Researcher: What is the target?

Modeller: An acyl carrier protein from Micromonospora, or possibly one domain of it. The site is mostly helical and mixes hydrophobic side chains with charged ones, many of them acidic.

Researcher: The binder is an antibody Fv, with heavy (HC) and light (LC) chains, and numbering is sequential along each chain.

Target: MDFENTKSVVMDIAKGLDIDVTKITESGDRFDDLDVDSLTVMDLISRVEVAFGIELPDSALNSIESVSGLVDYVAEATA

Starting design: VH: QVQLQQSGAELMKPGASVKISCKATGYTSTSNAYAWVKQRPGHGLEWIGEIYTRSGYLNYNEKFKGKATFTADTSSNTAYMQLSSLTSEDSAVYYCARLEGGGYQKLYWGQGTTLTVSS VL: DIQMTQTTSSLSASLGDRVTISCRASQDVYNLLNWYQQKPDGTVKLLIYYANKLQSGVPSRFSGSGSGTDYSLTISNLEQEDIATYFCQQFRKLPLTFGGGTKLEIK

The two are predicted to dock like this:
């Protein structure tokens, strides 16, 4: 799945978790800056894993700190 | 409020196939998934799998691969599960559940569909 | 697969009691855990999401707690309408799995 389609799916999942996607800017998409707690981040990642049929390793879970970081990982993993 | 209406009870013979429907009304999200769950006495609840209706992505529990097939008709907001090669082990109540936004934090259950498979 | 264990399959209590139903996961589920109520007629409803968050429309006498592998559902001031079977479910990893259920009965 290409990057733009991946991003669209991730953003829709984020909306379903009540993440305020209107605060996302090119430079301001870190989970900390969006006021998203660690529970919501884990849920987002888990739902994205389910949606794309992938399993992120623990090392990736620790390194993904932004919405764009998650999209990049998923797009590469499903290329 | 989201409401799910499943198709009615089915009485089937071994070897046949059946298709259970799950129609949603009152939903507010275009991004959604449908999960399917089997309940038999003594076996609890079993997650069969799910379909993400926007992407068409499918996840099957390994136990049900080859048994269950999911489809969805977005124009009618209806999800389907087909069960093939029925045996008495398939006799159960089957639930659908709709995940608004694709997540389990906003989840609504259908009323259940009883399937009886007997010779 | 993550196994979800509810060791108590049946629980008897009196009206007005405080009851606690336990659920244990075979590995950390990061509070990605729901509690469901299945009424005797078969209807199923979400009560608690993310281990401890109350679904809209659910009475405040229901609460959830726990972290890691150990989770609980508590019903304060038990009412007749609370007669049901209660299931936990993890949604951290595929396949998604349920606890075996705890049937709550009135003495």
């Amino acid at each position: 799945m290409d990057f733009e389609n991946t991003k669209s799916v991730v953003m829709d999942i984020a909306k379903g978790l009540d993440i305020d996607v209107t605060k996302i800017t090119e430079s301001g998409d870190r989970f900390d800056d969006l006021d998203v707690d660690s529970l919501t981040v884990m849920d987002l990642i888990s739902r994205v894993e389910v949606a794309f049929g992938i399993e992120l390793p623990d090392s990736a879970l620790n390194s993904i700190e932004s919405v764009s970081g998650l999209v990049d990982y998923v797009a590469e993993a499903t290329a | 409020q989201v409401q799910l209406q499943q198709s009615g009870a089915e009485l089937m013979k071994p070897g046949a196939s059946v298709k259970i429907s799950c129609k949603a009304t009152g939903y507010t999200s275009t991004s959604n998934a449908y999960a399917w769950v089997k309940q038999r006495p003594g076996h609890g609840l079993e997650w069969i799998g799910e379909i993400y209706t926007r992407s068409g992505y499918l996840n099957y529990n390994e136990k049900f691969k080859g048994k269950a097939t999911f489809t969805a008709d977005t124009s009618s907001n209806t999800a389907y599960m087909q069960l093939s090669s029925l045996t008495s082990e398939d006799s159960a109540v089957y639930y659908c559940a709709r995940l608004e936004g694709g997540g389990y934090q906003k989840l609504y259950w259908g009323q259940g569909t009883t399937l009886t498979v007997s010779s | 697969d993550i196994q979800m264990t509810q060791t108590t399959s049946s629980l008897s209590a009196s009206l007005g009691d405080r009851v606690t139903i336990s659920c244990r996961a075979s590995q950390d589920v990061y509070n990605l855990l729901n509690w469901y109520q299945q009424k005797p007629d078969g209807t199923v409803k979400l009560l608690i999401y993310y281990a401890n968050k109350l679904q809209s429309g659910v009475p405040s006498r229901f609460s959830g707690s726990g972290s890691g592998t150990d989770y609980s559902l508590t019903i304060s001031n038990l009412e007749q309408e609370d007669i049901a079977t209660y299931f936990c479910q993890q949604f951290r990893k595929l396949p998604l799995t349920f606890g075996g259920g705890t049937k709550l009965e009135i003495k």

Modeller: No binding measurements enter this discussion; every structure and effect is predicted.

Researcher: In the first round, does LC R92H compromise recognition of the target?

Modeller: Yes, predicted recognition is compromised. Arg92, in CDR-L3, lies against the target's Met42, hydrogen-bonds to Ser46 and forms a salt bridge with Glu49. The variant has no reliable pose, so its contacts are unknown, but a shorter, mostly neutral histidine probably cannot do all those jobs.

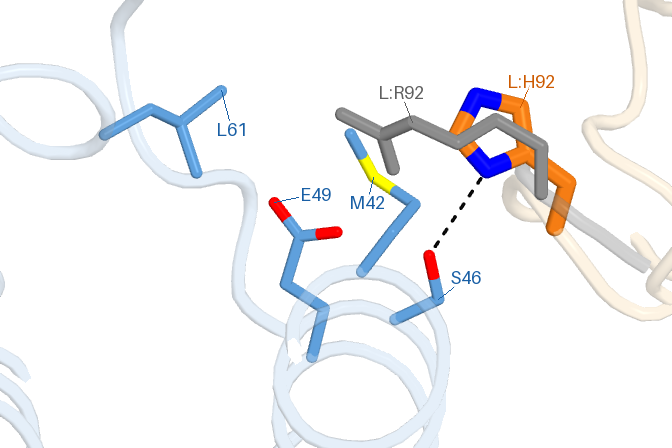
LC R92H beside target Met42, Ser46, Glu49 and Leu61, with the old side chain gray, the new one orange and target residues blue. Dashes in these pictures mark polar contacts in a single prediction; the text follows the consensus of the predictions, so the two can differ.

Researcher: I'm deciding whether to order LC R92E. Does it bind better or worse than the best design so far?

Modeller: Worse; predicted binding drops, again without a trustworthy pose. Glutamate would put a negative charge near the target's Glu49. Both replacements give up arginine's reach and positive charge, which suggests those matter here.

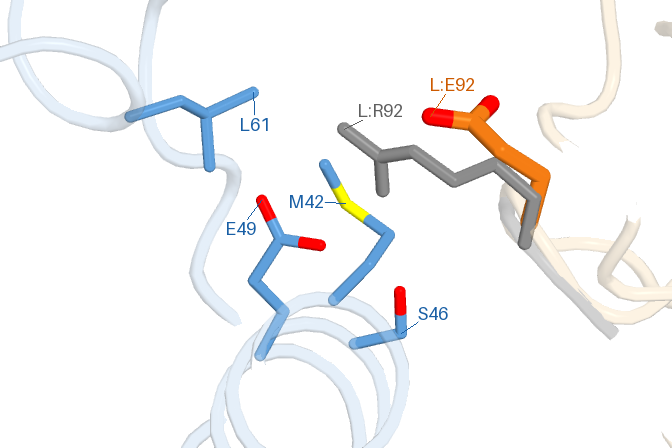
LC R92E laid onto the earlier pose, with target Met42, Ser46, Glu49 and Leu61.

Researcher: So if I introduce LC Y30H, does binding go down?

Modeller: Yes, it is predicted to drop. Tyr30, in CDR-L1, rests on the target's Met42. The variant's placement is uncertain, but a smaller, more polar ring would plausibly cover methionine less well.

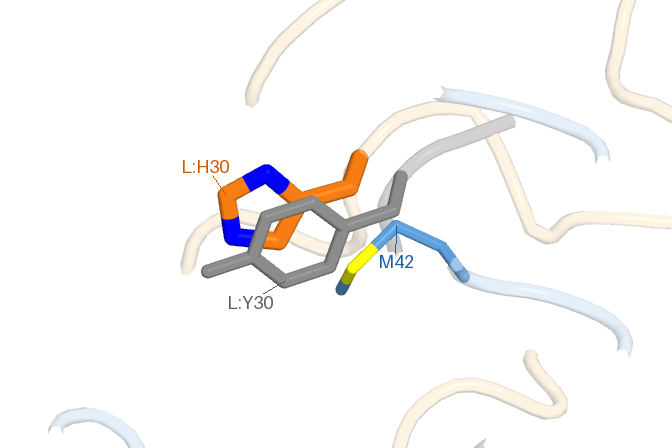
LC Y30H with target Met42.

Researcher: Does LC F91W compromise recognition?

Modeller: Yes, in the prediction it does. Phe91, in CDR-L3, only grazes the target's Asp43 and Ser46. Tryptophan yields no dependable pose. Its larger ring may not fit, since light contact need not mean spare room.

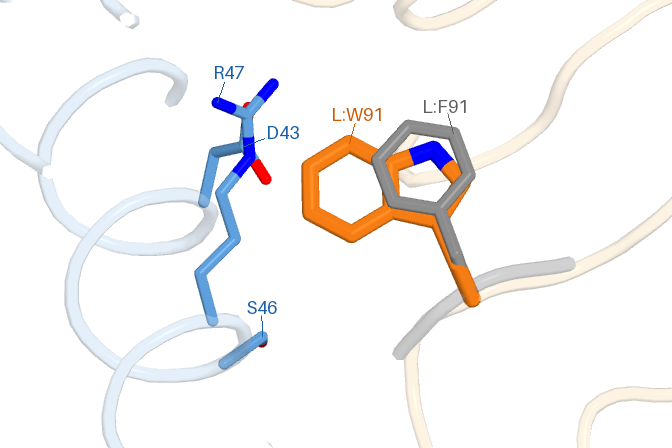
LC F91W laid onto the earlier pose, with target Asp43, Ser46 and Arg47.

Researcher: Would LC L32M bind better or worse than the best design so far?

Modeller: Worse; expected binding falls. Leu32, in CDR-L1, sits against the target's Met42 and Asp43, and the variant cannot be placed with confidence. Methionine is also hydrophobic, so leucine's branched shape may be what suits this spot.

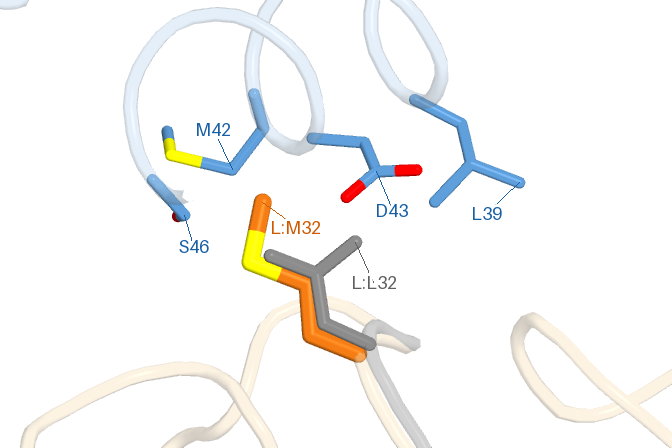
LC L32M laid onto the earlier pose, with target Leu39, Met42, Asp43 and Ser46.

Researcher: If I introduce HC Y104E, does binding go down?

Modeller: Yes, computed binding drops. Tyr104, in CDR-H3, brushes the target's Arg47. Glutamate might seem a natural partner for arginine, but no reliable pose emerges. Losing the ring, or adding negative charge near an acidic surface, could be responsible.

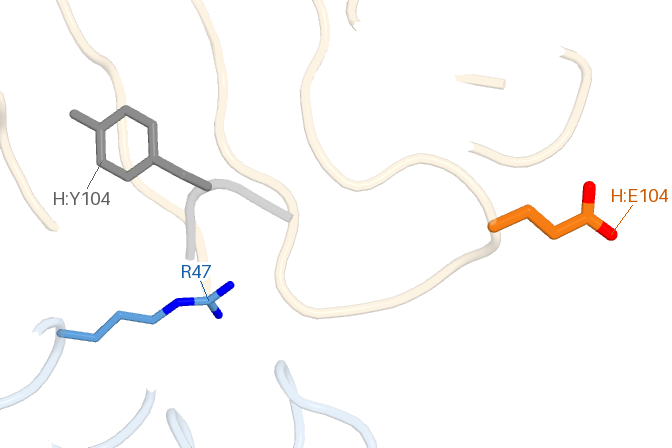
HC Y104E laid onto the earlier pose, with target Arg47.

Researcher: Does LC Y30P compromise recognition?

Modeller: Yes, modelled recognition suffers, and the pose is uncertain. Proline removes the ring covering the target's Met42 and constrains the loop backbone. Taken with histidine, this suggests the position benefits from a large aromatic face.

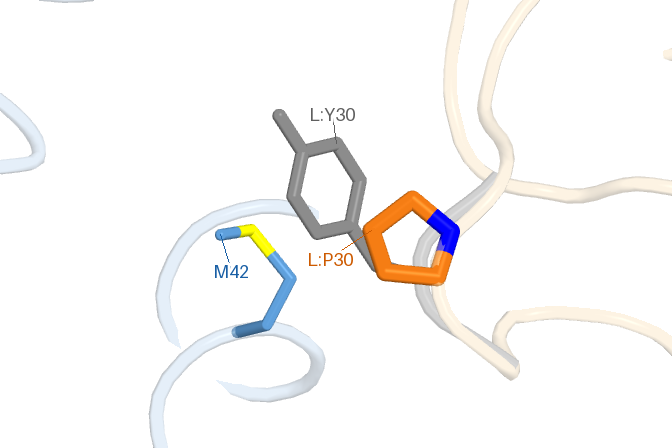
LC Y30P laid onto the earlier pose, with target Met42.

Researcher: If I order LC Y50T, should it bind better or worse?

Modeller: Worse; predicted binding declines. Tyr50, in CDR-L2, lies against the target's Leu39 and Asp43 and hydrogen-bonds to that aspartate. The variant has no settled pose. Threonine keeps a hydroxyl but is probably too short to reach. The starting design remains the best so far.

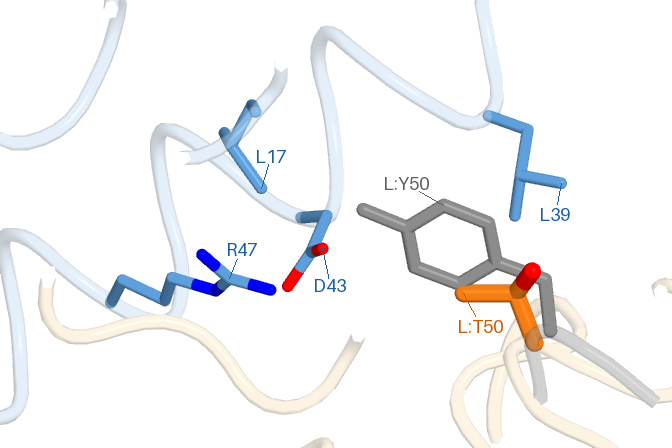
LC Y50T laid onto the earlier pose, with target Leu17, Leu39, Asp43 and Arg47.

Researcher: And if I introduce HC Y57I, does binding go down?

Modeller: No, predicted binding goes up by a large margin. Tyr57, in CDR-H2, contacts the target's Ala51 and Phe52 and hydrogen-bonds to the backbone of Gly53. Isoleucine keeps Ala51, gives up the rest and reaches Val9. A compact, branched side chain seems to fit this hydrophobic patch well enough to outweigh the lost hydrogen bond. This substitution is carried forward.

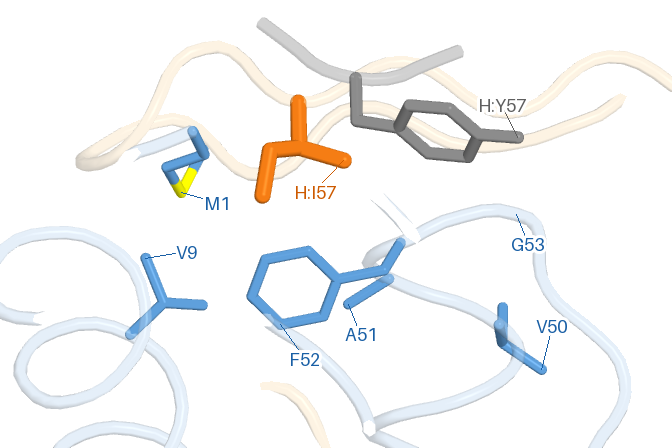
HC Y57I with target Val9, Val50, Ala51, Phe52 and Gly53.

Researcher: On that background, does HC Q105T compromise recognition?

Modeller: No, predicted recognition improves. Gln105, in CDR-H3, hydrogen-bonds to the backbone of the target's Gly16, whereas threonine merely skims Asp43. The target's Arg47 also changes partners. It loses a salt bridge with HC Glu50 and hydrogen bonds with HC Tyr52 and the HC Gly102 backbone. Instead it lies against LC Phe91 and hydrogen-bonds to that residue's backbone. The gain may come from this rearrangement more than from threonine's own contact. The substitution stays.

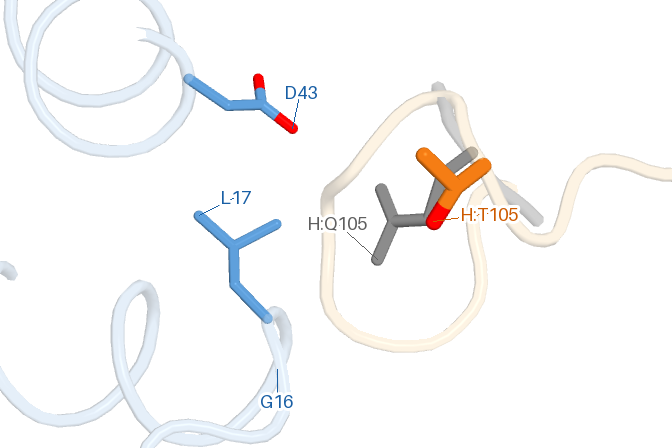
HC Q105T with target Gly16, Leu17 and Asp43.

Researcher: I'm considering HC G101L. Does it bind better or worse than the best design so far?

Modeller: Far worse; predicted binding drops sharply. Gly101, in CDR-H3, lightly meets the target's Ile13, Gly16 and Leu17. Leucine keeps only a faint contact with Gly16, and HC Ile57 loses its contact with target Val9. The added bulk may stop the heavy chain from seating closely.

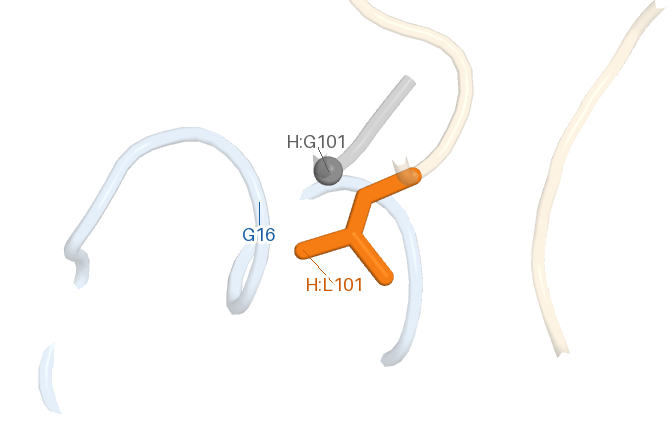
HC G101L with target Gly16.

Researcher: So if I introduce LC L94M, does binding go down?

Modeller: No, it is predicted to go up. Leucine and methionine both rest on the target's Val50 at this CDR-L3 position, so the contacts do not explain the gain. Met94 joins the best design so far.

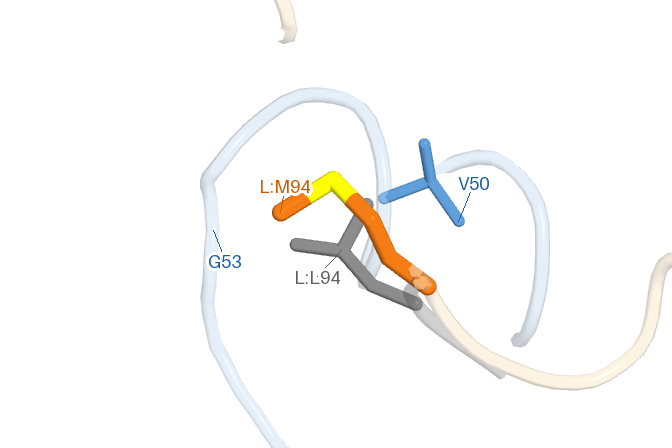
LC L94M with target Val50 and Gly53.

Researcher: Does HC A33F compromise recognition?

Modeller: Yes, computed recognition is compromised. Ala33, in CDR-H1, has no consistent target contact, while phenylalanine reaches the target's Ile13 and Ala51. However, HC Tyr52 loses Ala51, and target Arg47 leaves LC Phe91 to return to HC Glu50 and the HC Gly102 backbone. The new ring apparently gains its contacts by disturbing a more favorable arrangement.

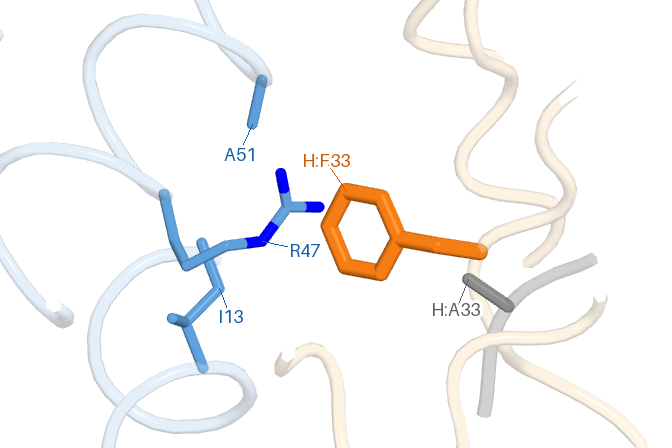
HC A33F with target Ile13, Arg47 and Ala51.

Researcher: With LC Met94 now present, would HC G101L bind better or worse?

Modeller: Worse; predicted binding drops, though less steeply than before. Glycine grazes the target's Ile13 and Gly16; leucine presses more firmly on Gly16 but loses Ile13. A loss on both backgrounds suggests the loop needs glycine's small size or backbone freedom.

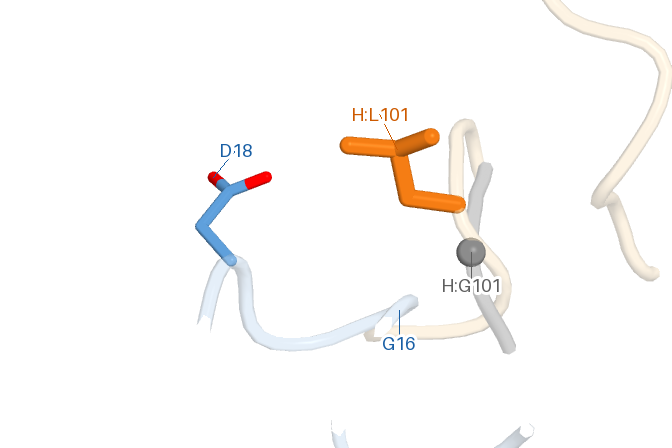
HC G101L with target Gly16 and Asp18.

Researcher: If I introduce LC M94S, does binding go down?

Modeller: No, predicted binding holds about steady. Serine still contacts the target's Val50, and HC Tyr52 gains contact with target Ile13. Since a small polar residue does about as well, methionine's advantage over leucine is unlikely to be simply hydrophobic bulk. Met94 is retained.

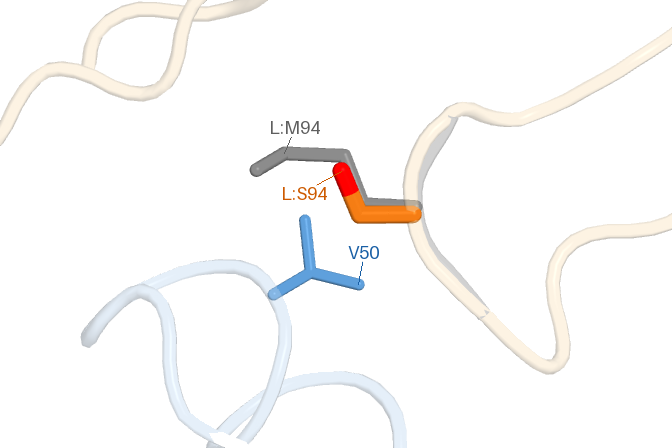
LC M94S with target Val50.

Researcher: Which design is best overall?

Modeller: The one carrying HC Y57I, HC Q105T and LC L94M. It is predicted to bind far better than the start, with a confidently modelled interface.

Final design: VH: QVQLQQSGAELMKPGASVKISCKATGYTSTSNAYAWVKQRPGHGLEWIGEIYTRSGILNYNEKFKGKATFTADTSSNTAYMQLSSLTSEDSAVYYCARLEGGGYTKLYWGQGTTLTVSS VL: DIQMTQTTSSLSASLGDRVTISCRASQDVYNLLNWYQQKPDGTVKLLIYYANKLQSGVPSRFSGSGSGTDYSLTISNLEQEDIATYFCQQFRKMPLTFGGGTKLEIK

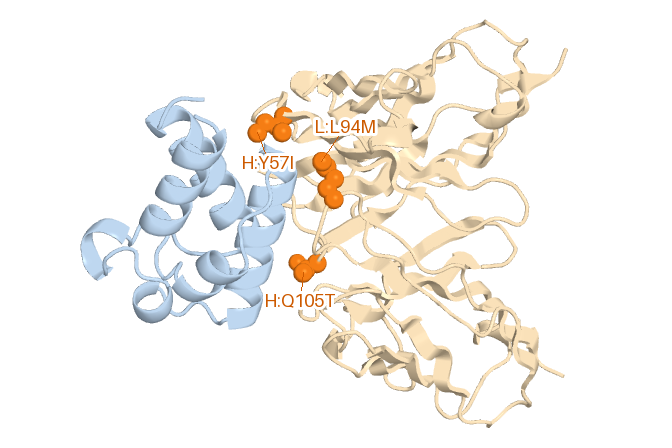
The final complex, with the target pale blue, the binder pale orange and side chains that differ from the start as orange spheres.

Researcher: What does this target want from a binder?

Modeller: Around the target's Leu39, Met42, Asp43, Ser46 and Glu49, the predictions favor tyrosines at LC 30 and 50, branched leucine at LC 32 and long, positive arginine at LC 92. At target Val9 and Ala51, they favor a compact hydrophobe, HC Ile57. Target Arg47 is best served by the rings of LC Phe91 and HC Tyr104, with short threonine at HC 105. Against target Val50, LC 94 accepts methionine or serine.

HC Arg54 and LC Lys93 form salt bridges with target Asp12 and Glu55, while HC Tyr52 and Asn59 contact target Ala51 and Val50, respectively, though no round varies those binder positions.

The predictions discourage glutamate at LC 92 or HC 104, smaller replacements for the light-chain tyrosines, and added bulk at HC 33, HC 101 or LC 91, even where it creates new contacts.